Engineer: The target is a DUF4232 domain-containing protein from Streptomyces.

Target sequence: MRRVCSKAQLTLAVGRMDIGAGNVHLPLVFTNKSTTTCTLTGYPGVSLLDSTGAVIGDPATRRGPTRSPVSLPPGGSASSSVHTLNEGMNDTPCRRTAARIRVYPPDSFDAMTVPARSFRVCGGVFEVETMQSGMGG

Starting minibinder: GPEMTPEEEEEEQEERMLKLAERARRRAKKGGKKELKKMREAVLVQLQGPGSPMVKEILALLA

All structures here, and all verdicts on whether a change helps binding, are computed rather than measured.

The first step is P2->Y/E12->K/V43->I/Q46->E. What happens?

Analyst: P2 and E12 have no steady contacts, and V43 grazes target F109. Q46, in helix 2, hydrogen-bonds to the target backbone and rests against its Y104 and F109. Predicted affinity decreases sharply, and no reliable pose emerges. Glutamate lacks glutamine's hydrogen-bond-donating amide, a possible cause, though the other changes may contribute.

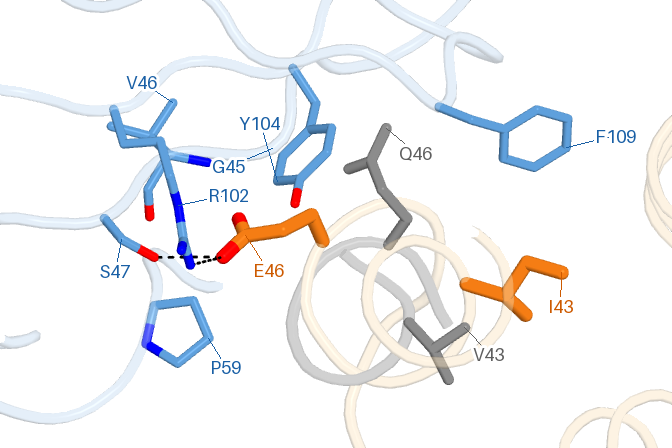
Q46->E and V43->I near target G45, Y104 and F109, with old side chains gray, new ones orange and target residues blue. In every panel, a dashed line is a polar contact in that particular model; the description keeps to bonds found in a majority of the models.

Engineer: What about R16->N/A24->F in helix 1?

Analyst: R16 brushes target T41 and D107, while A24 lies against target F109. The pair is predicted to diminish binding greatly. With no trustworthy pose, the cause stays unclear.

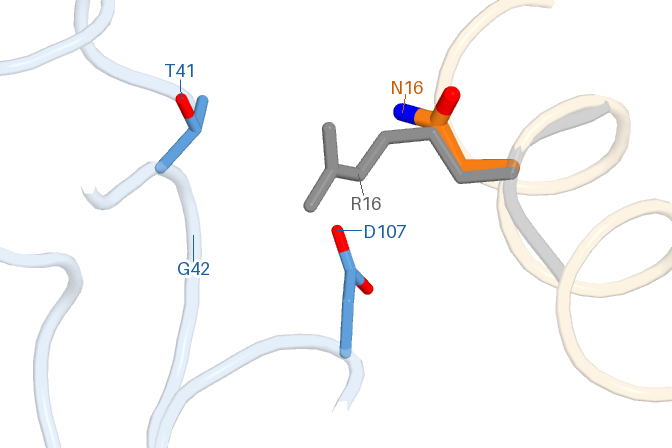
R16->N, laid onto the earlier design's pose, near target T41, G42 and D107.

Engineer: And A24->L/V45->T?

Analyst: Besides A24's contact with target F109, this alters V45, which sits against target G45, P59 and Y104. It is predicted to be very harmful, leaving the binder's placement uncertain. Threonine's hydroxyl may suit that largely nonpolar patch poorly.

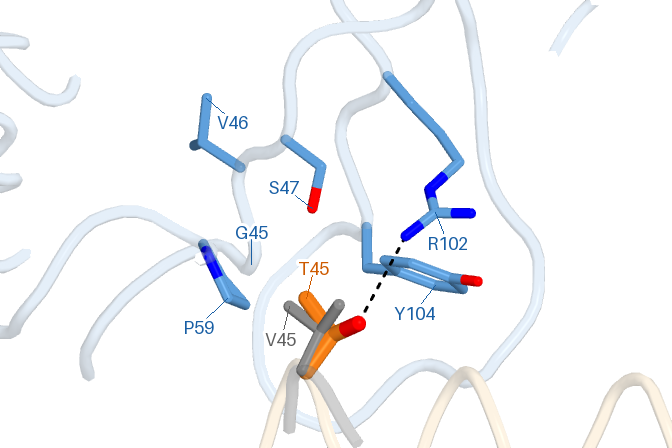
V45->T beside target G45, P59 and Y104.

Engineer: How does R16->Y/R23->A/A42->G/Q48->K fare?

Analyst: R16 makes only light contact. R23 and Q48 hydrogen-bond to the backbone of target D107 and A60, respectively, and A42 nestles against target Y104 and F109. Predicted affinity decreases. Y16 reaches target G42, Y43, R62 and T66, and the binder's G42 forms a backbone bond to target Y104. But the bonds from 23 and 48 vanish, as does alanine's packing, which may outweigh the gains.

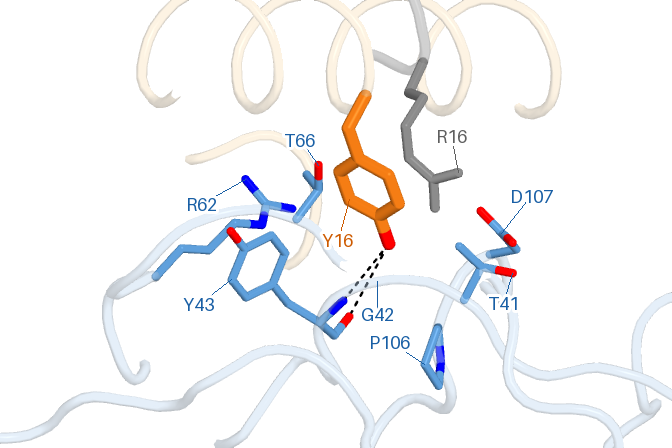
R16->Y among target G42, Y43, R62 and T66.

Engineer: What does Q13->Y/L20->T/R23->D/Q46->T do?

Analyst: Q13 skims target R62 and T66, L20 leans on target D107 and F109, and R23 and Q46 bond to the target backbone. This is predicted to diminish binding severely, with no dependable pose. Threonine may be too short to replace Q46, and aspartate may repel target D107.

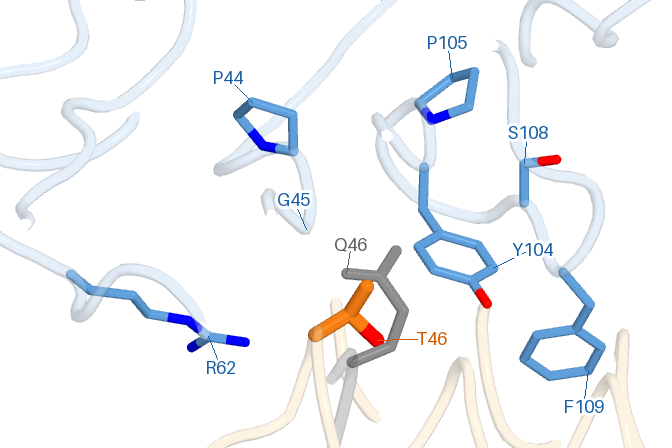
Q46->T near target G45, Y104, P105 and S108.

Engineer: Suppose the changes are R23->F/A42->I.

Analyst: R23 bonds to target D107's backbone, and A42 fits against target Y104 and F109. A steep decrease in affinity is predicted, and the complex cannot be modelled with confidence. Phenylalanine cannot make that bond, and isoleucine may crowd the rings.

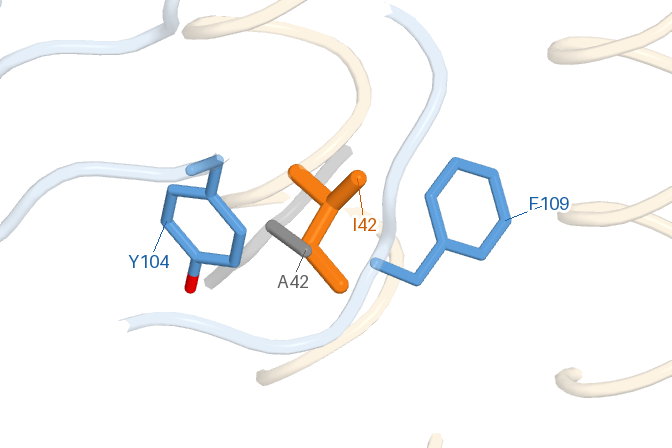
A42->I against target Y104 and F109.

Engineer: What about V43->M/Q48->N?

Analyst: V43 only grazes target F109, and Q48, in the loop after helix 2, bonds to target A60's backbone. These are predicted to be very harmful. M43 packs against target F109 and N48 against T61 and R62, but the A60 bond goes. Q46 also loses its bonds to target G45, R62 and P105, gaining one to D107. Added packing apparently cannot make up for that disruption.

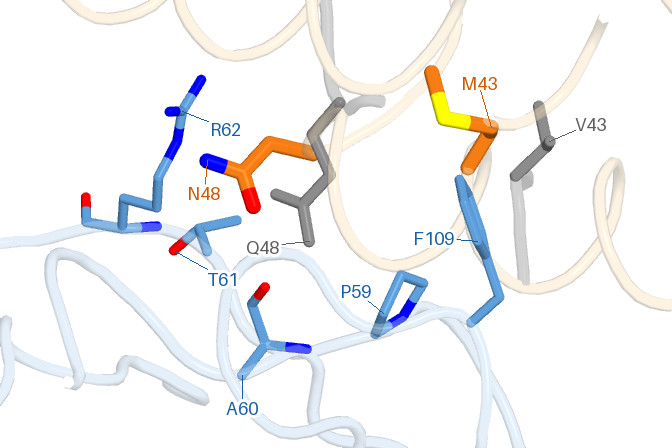
Q48->N and V43->M near target A60, T61, R62 and F109.

Engineer: And A24->E/A60->E?

Analyst: A24 touches target F109, while the binder's A60, in helix 3, has no steady contact. The pair is predicted to boost binding and becomes the current lead. E24 still meets F109, and E60 stays free. The pose shifts, bringing P6 and E9 onto target T66 and E10 onto target R62, while R23, R27 and Q46 lose links to target D107, D110 and G45, respectively. Helix 1's longer footprint may help, but the contacts don't reveal which change causes it.

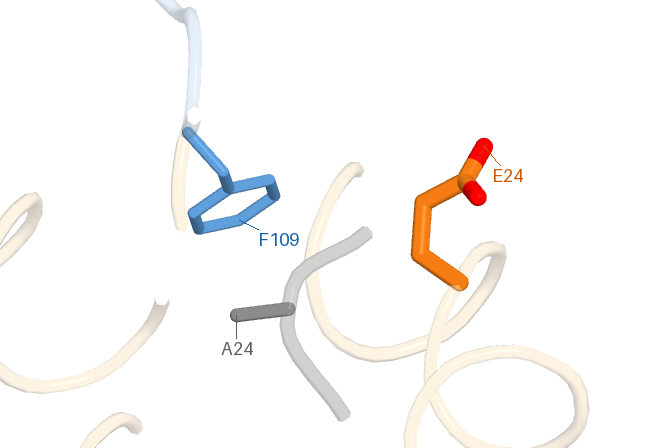
A24->E beside target F109, with the old binder laid onto the new pose.

Engineer: From that lead, how about M4->R/M17->S/L44->F/Q46->F?

Analyst: M4 and L44 just brush target T66 and P59, respectively. M17 rests on target D107 and F109, and Q46 now bonds to the backbone of target D107 and S108. Predicted affinity decreases greatly. R4 and F44 remain peripheral, and S17 hardly reaches F109. F46 packs against target P44, G45, Y104 and F109 but loses glutamine's bonds, suggesting that filling this space is not enough.

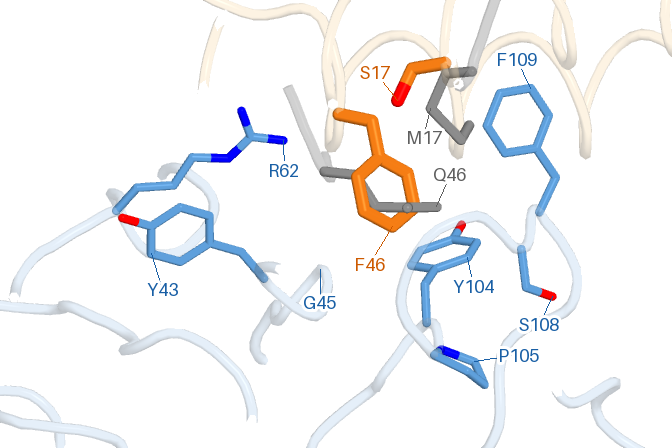
Q46->F and M17->S near target G45, Y104, S108 and F109.

Engineer: What comes of A21->K/E41->D?

Analyst: A21 lightly touches target F109, and E41 forms a salt bridge with target R102. The step is predicted to be strongly harmful and yields no convincing pose. Aspartate keeps the charge but may fall short of R102, or lysine may intrude near F109.

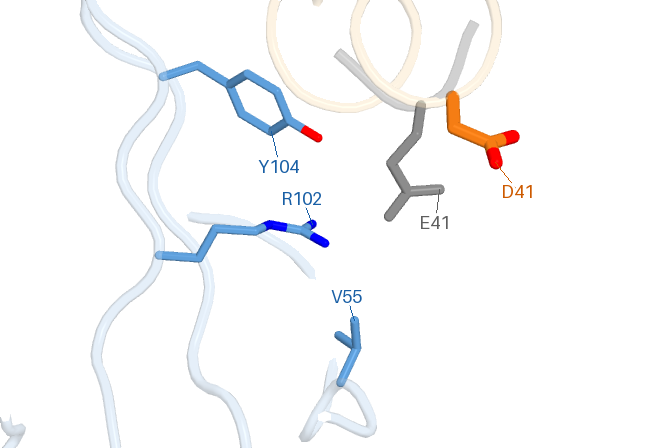
E41->D near target R102 and Y104.

Engineer: And M39->W/L44->I in helix 2?

Analyst: M39 lies against target F109, and L44 skims target P59. This is predicted to diminish binding substantially. Both contacts persist and Q46 regains earlier backbone bonds, but P6, E9 and E10 leave target T66 and R62. Losing that end of helix 1 may be the cost.

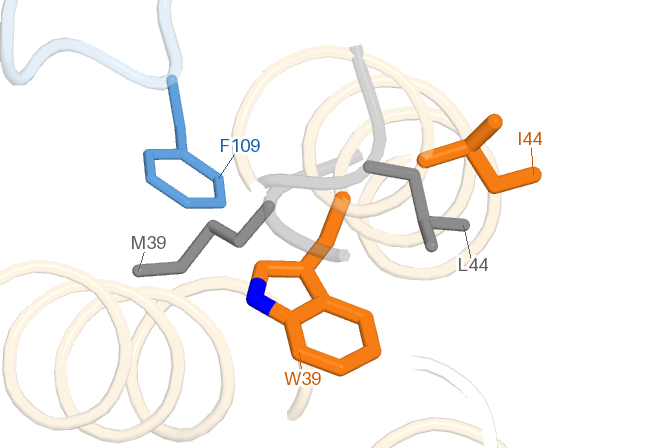
M39->W and L44->I, with target F109.

Engineer: What about Q13->L/R16->Q?

Analyst: In the current lead, Q13 packs against target Y43 and bonds to its backbone. R16 bonds to target T41's backbone and forms a salt bridge with D107. Predicted affinity decreases steeply, without a credible pose. Leucine's side chain cannot hydrogen-bond and glutamine has no charge, so both anchors probably suffer.

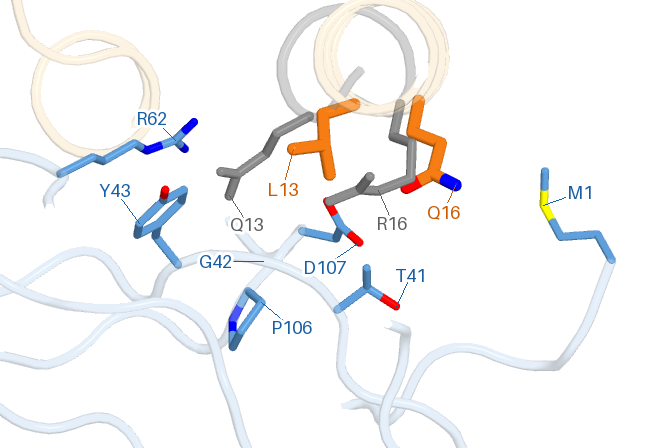
R16->Q and Q13->L near target T41, Y43 and D107.

Engineer: Does Q13->S/R16->N differ?

Analyst: It replaces the same links to target Y43, T41 and D107, and is also predicted to be very harmful. S13 bonds to target D107 instead, N16 holds nothing steadily, and E10 and L47 lose target R62. These side chains are polar but probably too short.

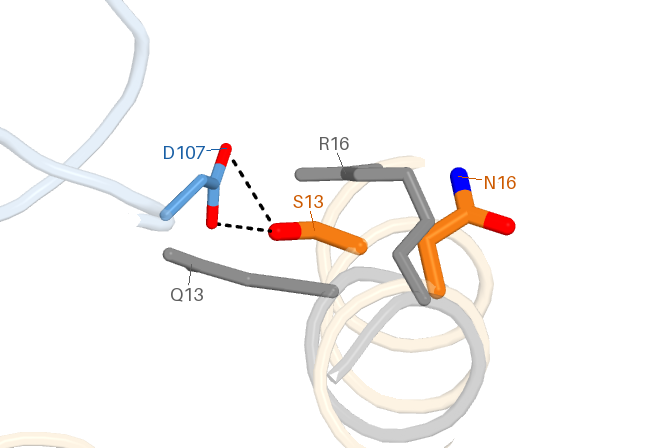
Q13->S and R16->N near target D107, with the old binder laid onto the new pose.

Engineer: How does E3->K/P6->K/E9->Q/V45->A turn out?

Analyst: E3 has no steady contact, P6 and E9 touch target T66, and V45 meets target G45, V46, P59 and Y104. The set is predicted to be helpful and becomes the current lead. K3 stays free. K6 bonds to target R62's backbone, though near the like charge of R63. Q9 packs against target T66 and T130 and bonds to R67's backbone. A45 keeps valine's contacts except target V46. The new backbone bonds may explain the gain, but no change is isolated.

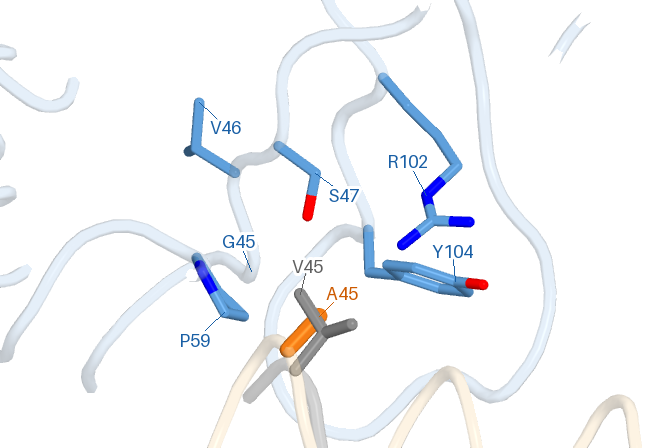
V45->A beside target G45, V46, P59 and Y104.

Engineer: What about Q9->M/L20->F/A42->L/L44->F?

Analyst: Q9 has that bond to target R67, L20 and A42 both meet target F109, and L44 grazes target P59. Predicted affinity decreases heavily, and no pose is reliable. Methionine gives up the amide, and leucine at 42, like isoleucine, may be too bulky.

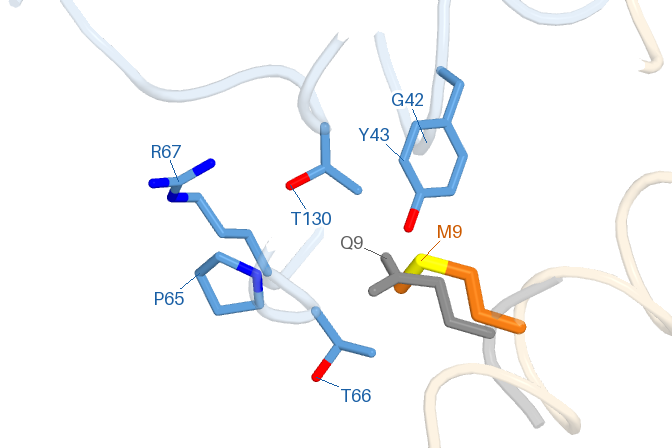
Q9->M near target T66, R67 and T130.

Engineer: And K6->R/E10->Q?

Analyst: K6 bonds to target R62's backbone close to positive R63, and E10 rests on target Y43 and R62. This pair is predicted to boost binding and becomes the current lead. R6 bonds to target G64's backbone instead, while Q10 keeps glutamate's packing. Relief of the repulsion with R63 may contribute.

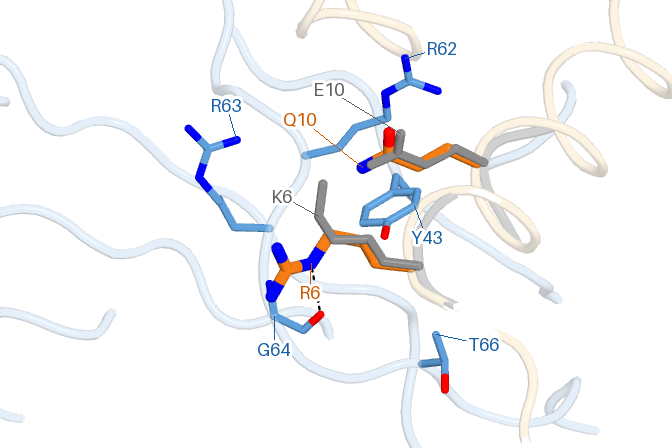
K6->R and E10->Q near target Y43, R62, R63 and G64.

Engineer: Which design is best overall?

Analyst: That one, carrying E3->K/P6->R/E9->Q/E10->Q/A24->E/V45->A/A60->E. It is predicted to bind far better than the start, with a confidently modelled interface.

Final sequence: GPKMTREEQQEEQEERMLKLAERERRRAKKGGKKELKKMREAVLAQLQGPGSPMVKEILELLA

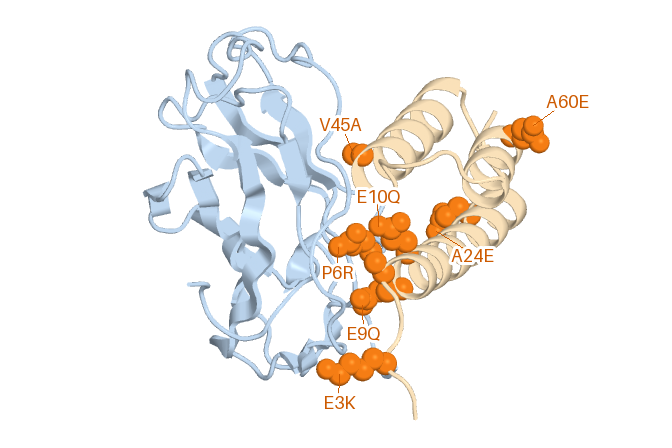
The final complex, with the target pale blue, the binder pale orange and side chains differing from the start as orange spheres.

Engineer: So what does this target want from a binder?

Analyst: The predictions favor long polar side chains that reach its exposed loop backbone: binder R6 to target G64, Q9 to R67, Q13 to Y43, R16 to T41, and Q46 to D107 and S108. Binder R16 and E14 add salt bridges to target D107 and R62, and the backbone of binder L47 and Q48 also holds R62.

They also favor binder M17, L20, E24 and M39 around target F109, with small nonpolar residues at binder 42 and 45 against target Y104.

They disfavor shortening 13, 16 or 48, replacing Q46, enlarging 42 or putting a hydroxyl at 45. Extra hydrophobic bulk near target F109 brings no predicted gain. Since every step combines changes, these preferences for individual positions remain inferences.